# Supplementary Note: Substitutions in an Antibody Fv Directed at a Replication Initiator A N-Terminal Domain-Containing Protein

The target was a replication initiator A N-terminal domain-containing protein from Eubacteriales; the sequence may represent one domain of a larger protein.

Target sequence: MFTFFRLPKCLVNNVYFAELSADAKLLYAFFLDRVSLSIKNGWIDDKGRVFIYYSVKRVCKDLNCGTQKACKLLDELEKAGVLERKRQGPGKPNKLYLKKVF

The binder was an antibody Fv, made up of a heavy-chain (VH) and a light-chain (VL) variable domain. Residues were numbered sequentially along each chain as shown, not by an antibody scheme.

Starting Fv, VH and VL: VH: EVQLVESGGGLVQPGGSLRLSCVASGLTFDSLIMSWVRQAPGKGLEWVSAILLDLDLTYYSDSVKGRFTISRDSSMNTLYLQMDSLRVEDTAVYFCARAGLHKTDGGLRVTGLGDYWGQGTLVTVSS VL: QSVVTQPPSVSAAPGQKVTISCSGGSFFSDDDYVSWYQQLPGTAPKLLIYDNNKRPSGIPDRFSGSKSGTSATLDITGLQTGDEADYYCGTLGDSGDSEVFGGGTKLTVL

A model of the two together, with the target as the first chain:
Amino acid sequence: MFTFFRLPKCLVNNVYFAELSADAKLLYAFFLDRVSLSIKNGWIDDKGRVFIYYSVKRVCKDLNCGTQKACKLLDELEKAGVLERKRQGPGKPNKLYLKKVF
Amino acid sequence: EVQLVESGGGLVQPGGSLRLSCVASGLTFDSLIMSWVRQAPGKGLEWVSAILLDLDLTYYSDSVKGRFTISRDSSMNTLYLQMDSLRVEDTAVYFCARAGLHKTDGGLRVTGLGDYWGQGTLVTVSS
Amino acid sequence: QSVVTQPPSVSAAPGQKVTISCSGGSFFSDDDYVSWYQQLPGTAPKLLIYDNNKRPSGIPDRFSGSKSGTSATLDITGLQTGDEADYYCGTLGDSGDSEVFGGGTKLTVL
């Protein structure tokens, strides 16, 4: 029995995303998989945008990488315009907003 | 006011295809989820597919996954259901539904599974 | 995947009260929200209750909902012959990537 993550083909095929690392593209797919949980939990901001919670610690675990690489991957996604991060203050996780690539 | 009107139903043989349309009017930017829900004759409601309008992210029931495709017009006023490899058990009235958002003390939440529904279009799959 | 269970039918006389139950194992944890739908004969479903106990505009207060533990109920008081319909509960699936309806309850007003 297979389960799948959805990776938008344009992240692979469109030259705009050529500078994204393979690990950054994979991380985007992990984030996309989390969106349905956000609907159930009501993680929707006052503008009607869906956000996820996904810690740097979780990135390290899911990609088997250190903190420096996890932060670099998040920076890659944000620089590419497919992720927006919103800080919530001390002790609270950042809100992560995915941007449509497809 | 929100109004949903389905079309495209009809009689089709097993293995055939149909494309359903749902034209929405009065949609506001507080719309979040559009869904297809079906009801076989004399049976209950069965969820088929949904699309999250924010990201155009699609979801399918296991019974239709790989055979049906939900999509929408870029204007956000028309929802489609492409149904391929149709089977007799797909015979049903197909409803289009929209779930919007409402305010709570903790922020915005989806208003049920559908706060507006169309009247449905009948799909009959028969030899 | 958990099955959402409703009684197949209920009945009562005009003016009386009925209670329709909806049970769904793990679907009805503190994080789950239940909605209720009325389907009059030959028509589309109509939202009666969302967020367990809230009524949309235009739904009279003789329709009320509640949720406790793994069970939800829809109460209809002051029954009218026009209330004769099928009633469904609904919720999001465990992962939020599906919608789940109960099997439906036919209300007969005698």

All structures, and all gains, losses and neutral effects described here, were computed rather than measured.

In the starting model, the Fv sat over the target segment from Leu32 to Val50, with further contacts at Arg6 and Leu98 to Lys100. VH CDR-H2 supplied most of the interface. Its Leu52 packed against target Ile39 and Val50, Leu55 against Val35, Leu98 and Lys100, and Leu57 against Arg6, Leu32 and Val35. VH Asp54 hydrogen-bonded to the backbone of Val50, VH Asp56 formed a salt bridge with Lys100, and VH Tyr59 lay on Ser36. In CDR-H3, VH Leu101 and Leu108 covered target Ile44. On the light chain, VL Asp32 and Asp94 formed salt bridges with target Lys40, while VL Leu92 packed on Ile39 and Lys40.

Each variant was built on the running best, the most favorable design predicted up to that point.

## 1. VH Leu52 to Tyr with VL Asp32 to Thr

Applied to this binder, VH Leu52 to Tyr (CDR-H2) with VL Asp32 to Thr (CDR-L1) was predicted to be strongly detrimental to binding the target. The starting design remained the running best. VH Leu52 had packed on target Ile39 and Val50, and VL Asp32 had paired with Lys40. Neither replacement could be placed reliably in the model. Threonine has no charge with which to answer Lys40, which may have contributed, but the two effects were not separated.

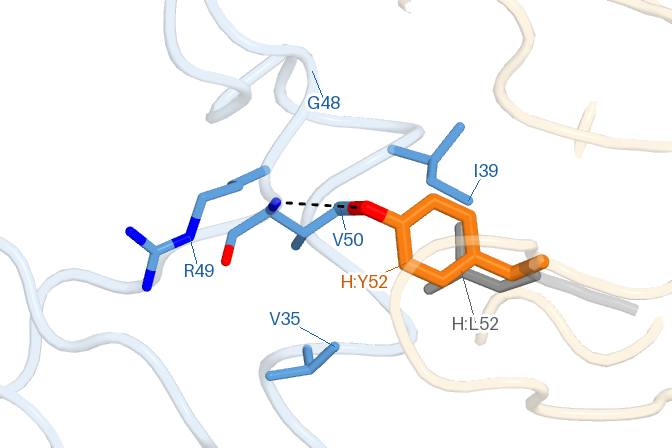
VH Leu52 to Tyr near target residues Val35, Ile39, Gly48, Arg49 and Val50, with the old side chain gray, the new one orange and target residues blue. These views use one predicted model apiece and draw its polar contacts as dashes; a bond that most other predictions lack is treated as absent in the text.

## 2. VH Ile33 to Tyr with VL Asp97 to Leu

Evaluated VH Ile33 to Tyr (CDR-H1) with VL Asp97 to Leu (CDR-L3). This binder was predicted to bind more strongly than the running best, and both substitutions were carried forward. VH Ile33 had only grazed target Ile39, and Tyr33 made no lasting contact. VL Asp97 had brushed Ser36, whereas Leu97 packed on Ile39. Exchanging a charge for an apolar side chain beside isoleucine plausibly helped, although the pair was tested together. VL Gly96 also gained a backbone hydrogen bond to Ser36, while VL Leu92 lost its packing on Lys40.

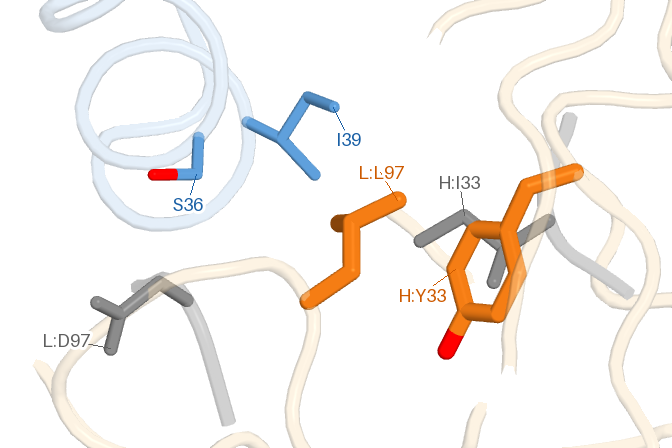
VL Asp97 to Leu and VH Ile33 to Tyr, shown with target residues Ser36 and Ile39.

## 3. VH Asp54 to Trp with VL Asp94 to Tyr

Once the variant with VH Asp54 to Trp (CDR-H2) and VL Asp94 to Tyr (CDR-L3) was considered, binding to the target was expected to decrease relative to the running best. Neither substitution was kept. Trp54 gained packing on target Val50, where Asp54 had made only slight contact with Lys100. VL Tyr94, however, gave up the salt bridge to Lys40 and just grazed Ser36. Loss of that charge pairing may have outweighed the new apolar contact.

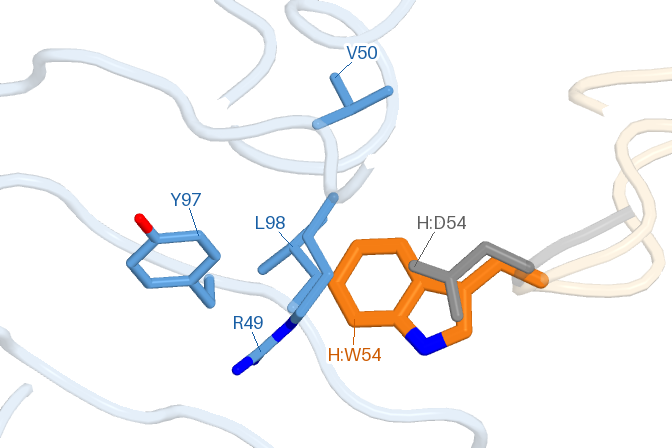
VH Asp54 to Trp, shown with target residues Arg49, Val50, Tyr97 and Leu98.

## 4. VH Leu32 to Phe with VH Leu52 to Thr

For the entry VH Leu32 to Phe (CDR-H1) with VH Leu52 to Thr (CDR-H2), the predicted effect was strongly unfavorable for binding, and the running best was unchanged. Both leucines had packed on target Ile39. Neither new side chain settled into a dependable position. Threonine is smaller and more polar than leucine, a probable handicap against Ile39, but the share owed to Phe32 could not be determined.

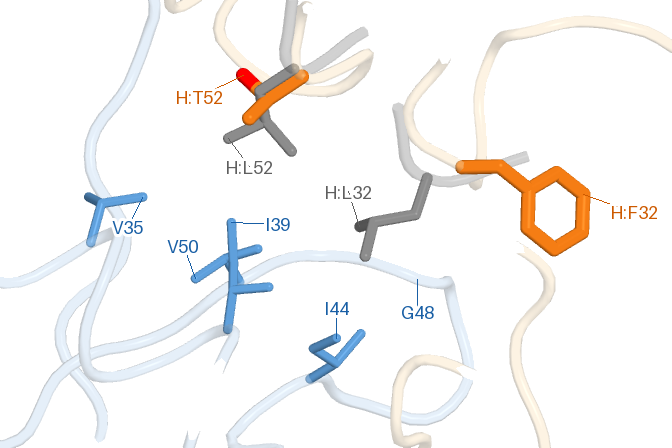
VH Leu32 to Phe and VH Leu52 to Thr, shown with target residues Val35, Ile39, Ile44, Gly48 and Val50.

## 5. VH Tyr33 to Ile and VL Leu97 to Asp with VH Leu108 to Gln

Applied to this binder, VH Tyr33 to Ile, VL Leu97 to Asp and VH Leu108 to Gln (CDR-H3) were together predicted to be detrimental to binding the target. The running best kept Tyr33, Leu97 and Leu108. The first two substitutions restored the starting residues. VL Asp97 hydrogen-bonded to target Ser36 but lost the packing on Ile39. VH Gln108 still covered Ile44 and gained hydrogen bonds along Gly42 to Asp45, while its contact with Asp46 disappeared. Loss of apolar cover on Ile39 may explain part of the decline; the effect of Gln108 alone remained unknown.

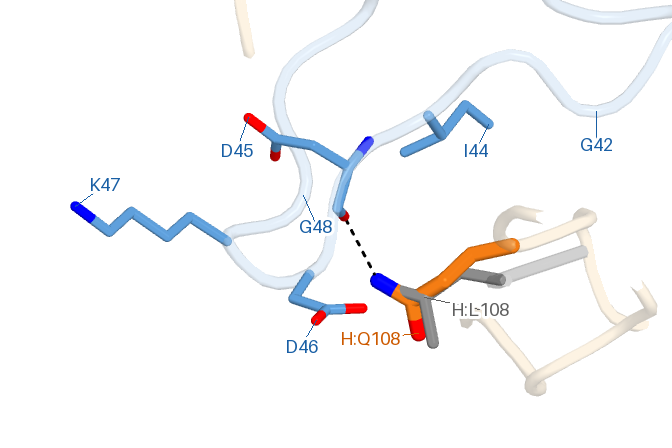
VH Leu108 to Gln, shown with target residues Gly42, Ile44, Asp45, Asp46, Lys47 and Gly48.

## 6. VH Leu55 to Ile and VH Tyr59 to His with VL Gly93 to Asp

Evaluated VH Leu55 to Ile and VH Tyr59 to His (both CDR-H2) with VL Gly93 to Asp (CDR-L3). This binder was predicted to bind much more weakly than the running best, and none of the three was adopted. Ile55 kept the packing on target Leu98, Lys99 and Lys100. His59 lost Tyr59's contact with Ser36, and VL Asp93 lost glycine's backbone hydrogen bond to Lys40. The smaller ring of histidine may have covered less surface, but the three effects could not be divided.

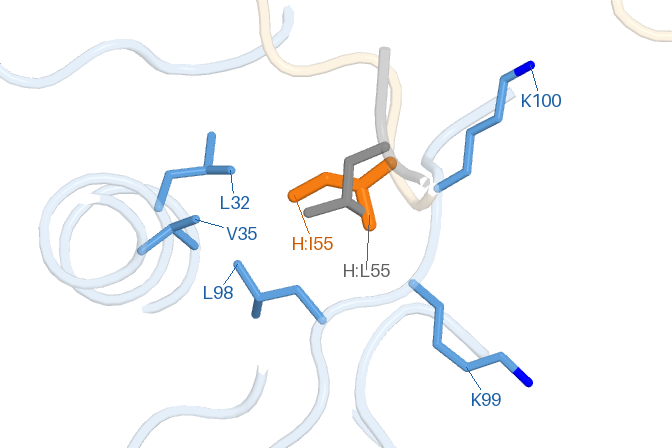
VH Leu55 to Ile, shown with target residues Leu32, Val35, Leu98, Lys99 and Lys100.

## 7. VH Leu55 to Asp and VH Tyr59 to Lys with VL Leu92 to Gln

Once the variant with VH Leu55 to Asp, VH Tyr59 to Lys and VL Leu92 to Gln (CDR-L3) was considered, binding to the target was expected to decrease greatly relative to the running best. All three original residues were retained. VH Leu55 had packed on target Leu98 to Lys100, VH Tyr59 on Ser36, and VL Leu92 had lightly touched Ile39 and Lys40. No replacement had a trustworthy modelled position. Aspartate might have been drawn to the lysines, but it is poorly matched to Leu98.

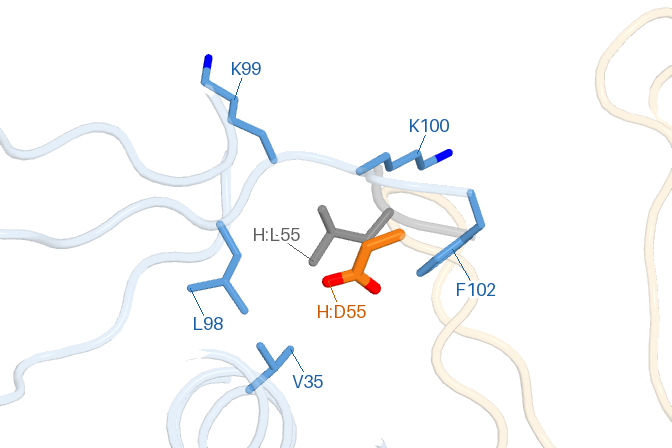
VH Leu55 to Asp, shown with target residues Val35, Leu98, Lys99, Lys100 and Phe102.

## 8. VH Tyr59 to Thr with VL Leu92 to Ile

For the entry VH Tyr59 to Thr with VL Leu92 to Ile, the predicted effect was unfavorable for binding, and neither substitution entered the running best. VL Ile92 improved its packing on target Lys40. VH Thr59, in contrast, lost the contact with Ser36 and only skimmed Arg6. Threonine is much smaller than tyrosine, so reduced coverage was a likely contributor. The backbone hydrogen bond from VL Gly96 to Ser36 was lost as well.

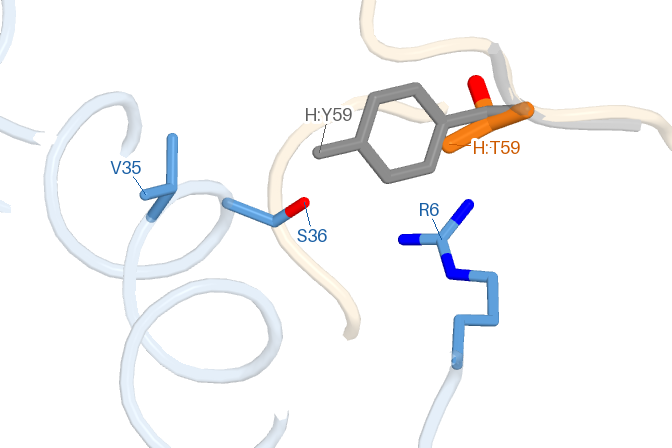
VH Tyr59 to Thr, shown with target residues Arg6, Val35 and Ser36.

## 9. VH Asp54 to Gln with VL Asp31 to Thr and VL Gly96 to Glu

Applied to this binder, VH Asp54 to Gln, VL Asp31 to Thr (CDR-L1) and VL Gly96 to Glu (CDR-L3) were together predicted to be beneficial for binding the target. All three were carried forward. VH Asp54 had barely reached target Lys100; Gln54 packed on Arg49 and hydrogen-bonded to the backbone of Val50. VL Thr31 touched Lys40 as lightly as Asp31 had, and VL Glu96 preserved the backbone hydrogen bond to Ser36. The longer, uncharged glutamine offered the clearest new contacts, though this variant did not isolate its contribution.

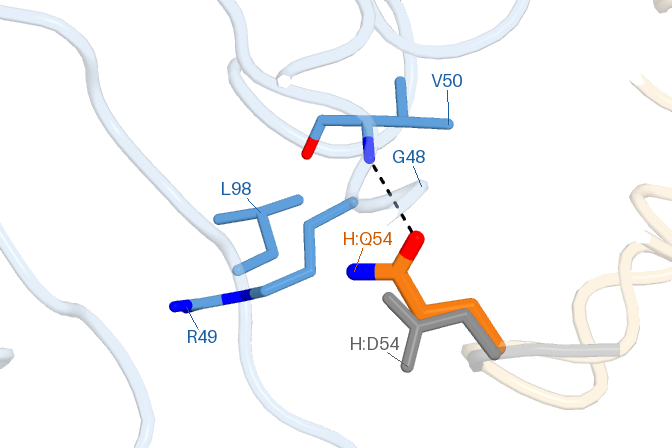
VH Asp54 to Gln, shown with target residues Gly48, Arg49, Val50 and Leu98.

## 10. VL Thr31 to Val with VL Leu92 to Val

Evaluated VL Thr31 to Val with VL Leu92 to Val. This binder was predicted to bind much more weakly than the running best, which therefore kept Thr31 and Leu92. Val31 gained packing on target Lys40. Val92 lost both the packing and the backbone hydrogen bond that Leu92 had made to the same lysine. Valine's shorter side chain may have reached less of Lys40, but the contacts did not fully account for so large a loss.

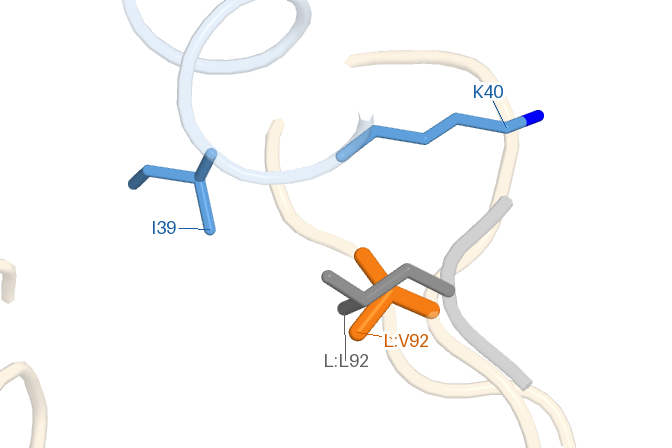
VL Leu92 to Val, shown with target residues Ile39 and Lys40.

## 11. VH Gln54 to Asp with VH Gly106 to Glu

Once the variant with VH Gln54 to Asp and VH Gly106 to Glu (CDR-H3) was considered, binding to the target was expected to decrease greatly relative to the running best. Gln54 and Gly106 were retained. Asp54 lost the packing on target Arg49 and the hydrogen bond to the Val50 backbone, leaving slight contacts. Position 106 had no stable target contact before or after. The shorter aspartate probably gave up useful reach, but a harmful effect of Glu106 could not be excluded.

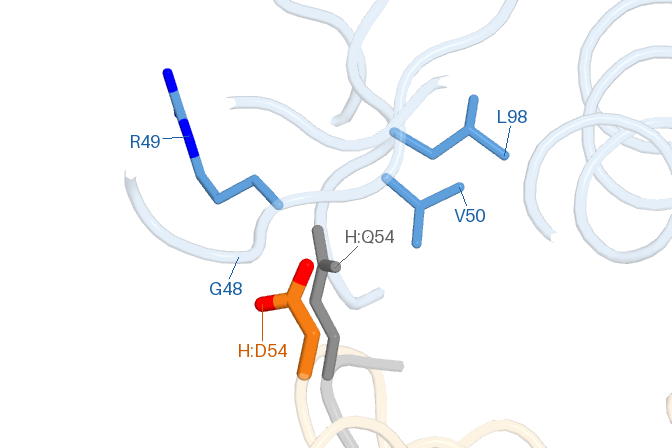
VH Gln54 to Asp, shown with target residues Gly48, Arg49, Val50 and Leu98.

## 12. VH Gly107 to Val with VH Leu108 to Tyr

For the entry VH Gly107 to Val with VH Leu108 to Tyr, both in CDR-H3, the predicted effect was unfavorable for binding, and the running best stood. Tyr108 still packed on target Ile44 and Asp46, just as Leu108 had. Val107 lost glycine's faint contact with Ile44, and VH Tyr59 shifted its packing from Ser36 to Arg6. These modest changes did not clearly explain the result.

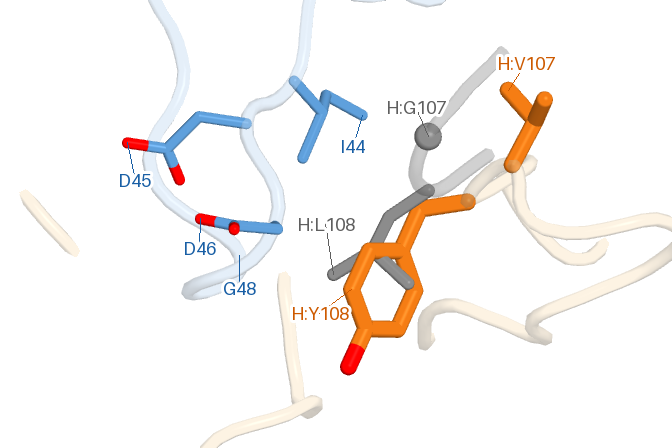
VH Leu108 to Tyr and VH Gly107 to Val, shown with target residues Ile44, Asp45, Asp46 and Gly48.

## 13. VH Leu57 to Ile and VH Leu108 to Ser with VL Leu97 to His

Applied to this binder, VH Leu57 to Ile (CDR-H2), VH Leu108 to Ser and VL Leu97 to His were together predicted to be strongly detrimental to binding the target. All three leucines stayed in the running best. Ile57 held target Leu32 and Val35 but released Arg6. Ser108 gained hydrogen bonds to Ile44 and Asp45 yet lost contact with Asp46. VL His97 left Ile39 and merely brushed Ser36. Replacing apolar leucine with more polar residues at two positions may have cost cover, without showing which change mattered most.

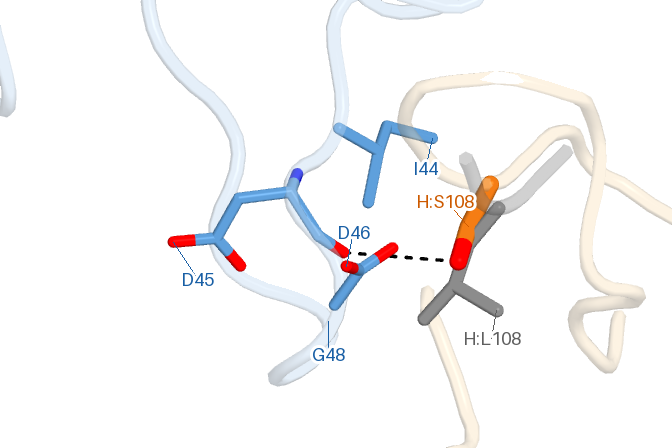
VH Leu108 to Ser, shown with target residues Ile44, Asp45, Asp46 and Gly48.

## 14. VH Leu57 to Glu with VL Leu97 to Ile

Evaluated VH Leu57 to Glu with VL Leu97 to Ile. This binder was predicted to bind much more weakly than the running best, and neither substitution was accepted. Glu57 formed a salt bridge with target Arg6 but lost the packing on Val35. VL Ile97 continued to pack on Ile39. Placing a charge beside Leu32 and Val35 was probably costly despite the new ion pair.

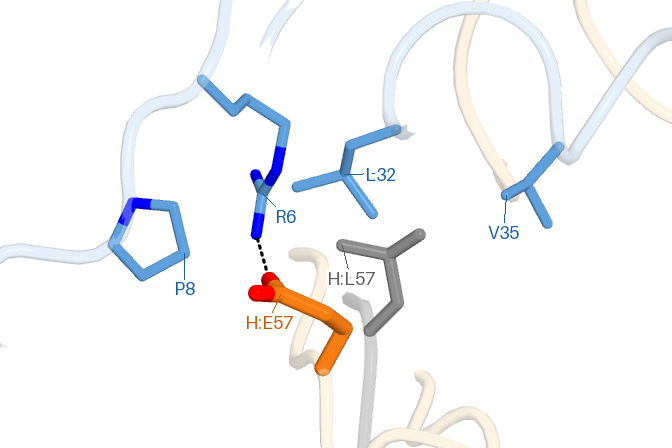
VH Leu57 to Glu, shown with target residues Arg6, Pro8, Leu32 and Val35.

## 15. VH Leu101 to Met with VL Phe27 to Val

Once the variant with VH Leu101 to Met (CDR-H3) and VL Phe27 to Val (CDR-L1) was considered, binding to the target was expected to stay level with the running best, which was left unchanged. Met101 kept leucine's packing on target Ile44 and added Gly48. VL position 27 made no stable target contact with either residue. Methionine is also apolar, which fits the similar prediction.

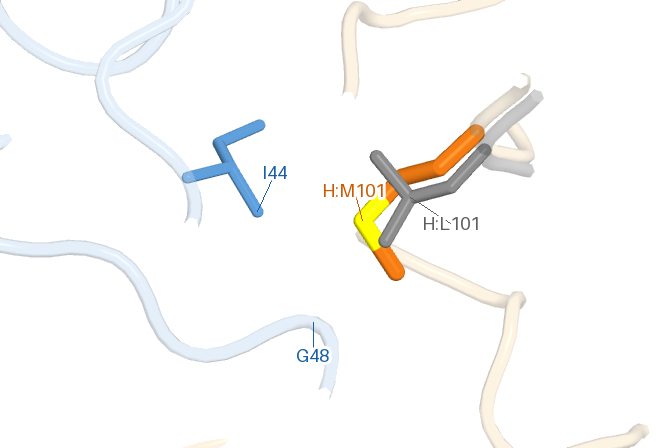
VH Leu101 to Met, shown with target residues Ile44 and Gly48.

## Overall best design and what this target wants

The best design overall was the variant from section 9, predicted to bind far better than the starting Fv. It combined VH Ile33 to Tyr and Asp54 to Gln with VL Asp31 to Thr, Gly96 to Glu and Asp97 to Leu.

Final Fv, VH and VL: VH: EVQLVESGGGLVQPGGSLRLSCVASGLTFDSLYMSWVRQAPGKGLEWVSAILLQLDLTYYSDSVKGRFTISRDSSMNTLYLQMDSLRVEDTAVYFCARAGLHKTDGGLRVTGLGDYWGQGTLVTVSS VL: QSVVTQPPSVSAAPGQKVTISCSGGSFFSDTDYVSWYQQLPGTAPKLLIYDNNKRPSGIPDRFSGSKSGTSATLDITGLQTGDEADYYCGTLGDSELSEVFGGGTKLTVL

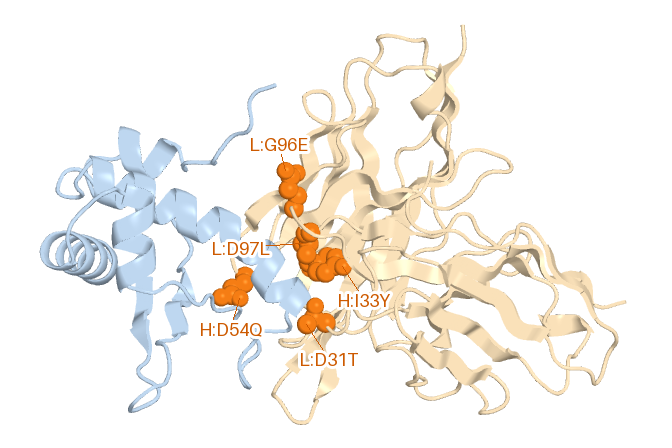
The whole final complex, with the target pale blue, the binder pale orange and the side chains that differ from the start as orange spheres.

The predictions favored an apolar center flanked by polar and charged contacts. VH Leu52 and Leu57, with VL Leu97, served target Ile39, Leu32 and Val35; every replacement tried at these leucines accompanied a predicted loss, even when isoleucine kept much of the packing. VH Leu55 suited Leu98 and the neighboring lysines, and VH Leu108 suited Ile44, where added hydrogen bonds did not rescue the glutamine or serine variants. VH Leu101 appeared more tolerant, since methionine was predicted to be neutral alongside a second change.

At the edges, VH Gln54 was favored for reaching Arg49 and the Val50 backbone, and VH Tyr59 for covering Ser36. Histidine, lysine and threonine at position 59 all occurred in weaker predicted variants. Target Lys40 was met by acidic VL Asp32 and Asp94 and by VL Leu92; removing either acid, or changing Leu92, coincided with a predicted loss. VH Asp56 likewise paired with Lys100, although it was never varied.

The predictions therefore advise against placing charge in the leucine-lined center, shortening side chains that reach the target, or trading apolar cover for a few hydrogen bonds. Because every variant combined at least two substitutions, these position-by-position lessons remain inferences, best tested by single substitutions.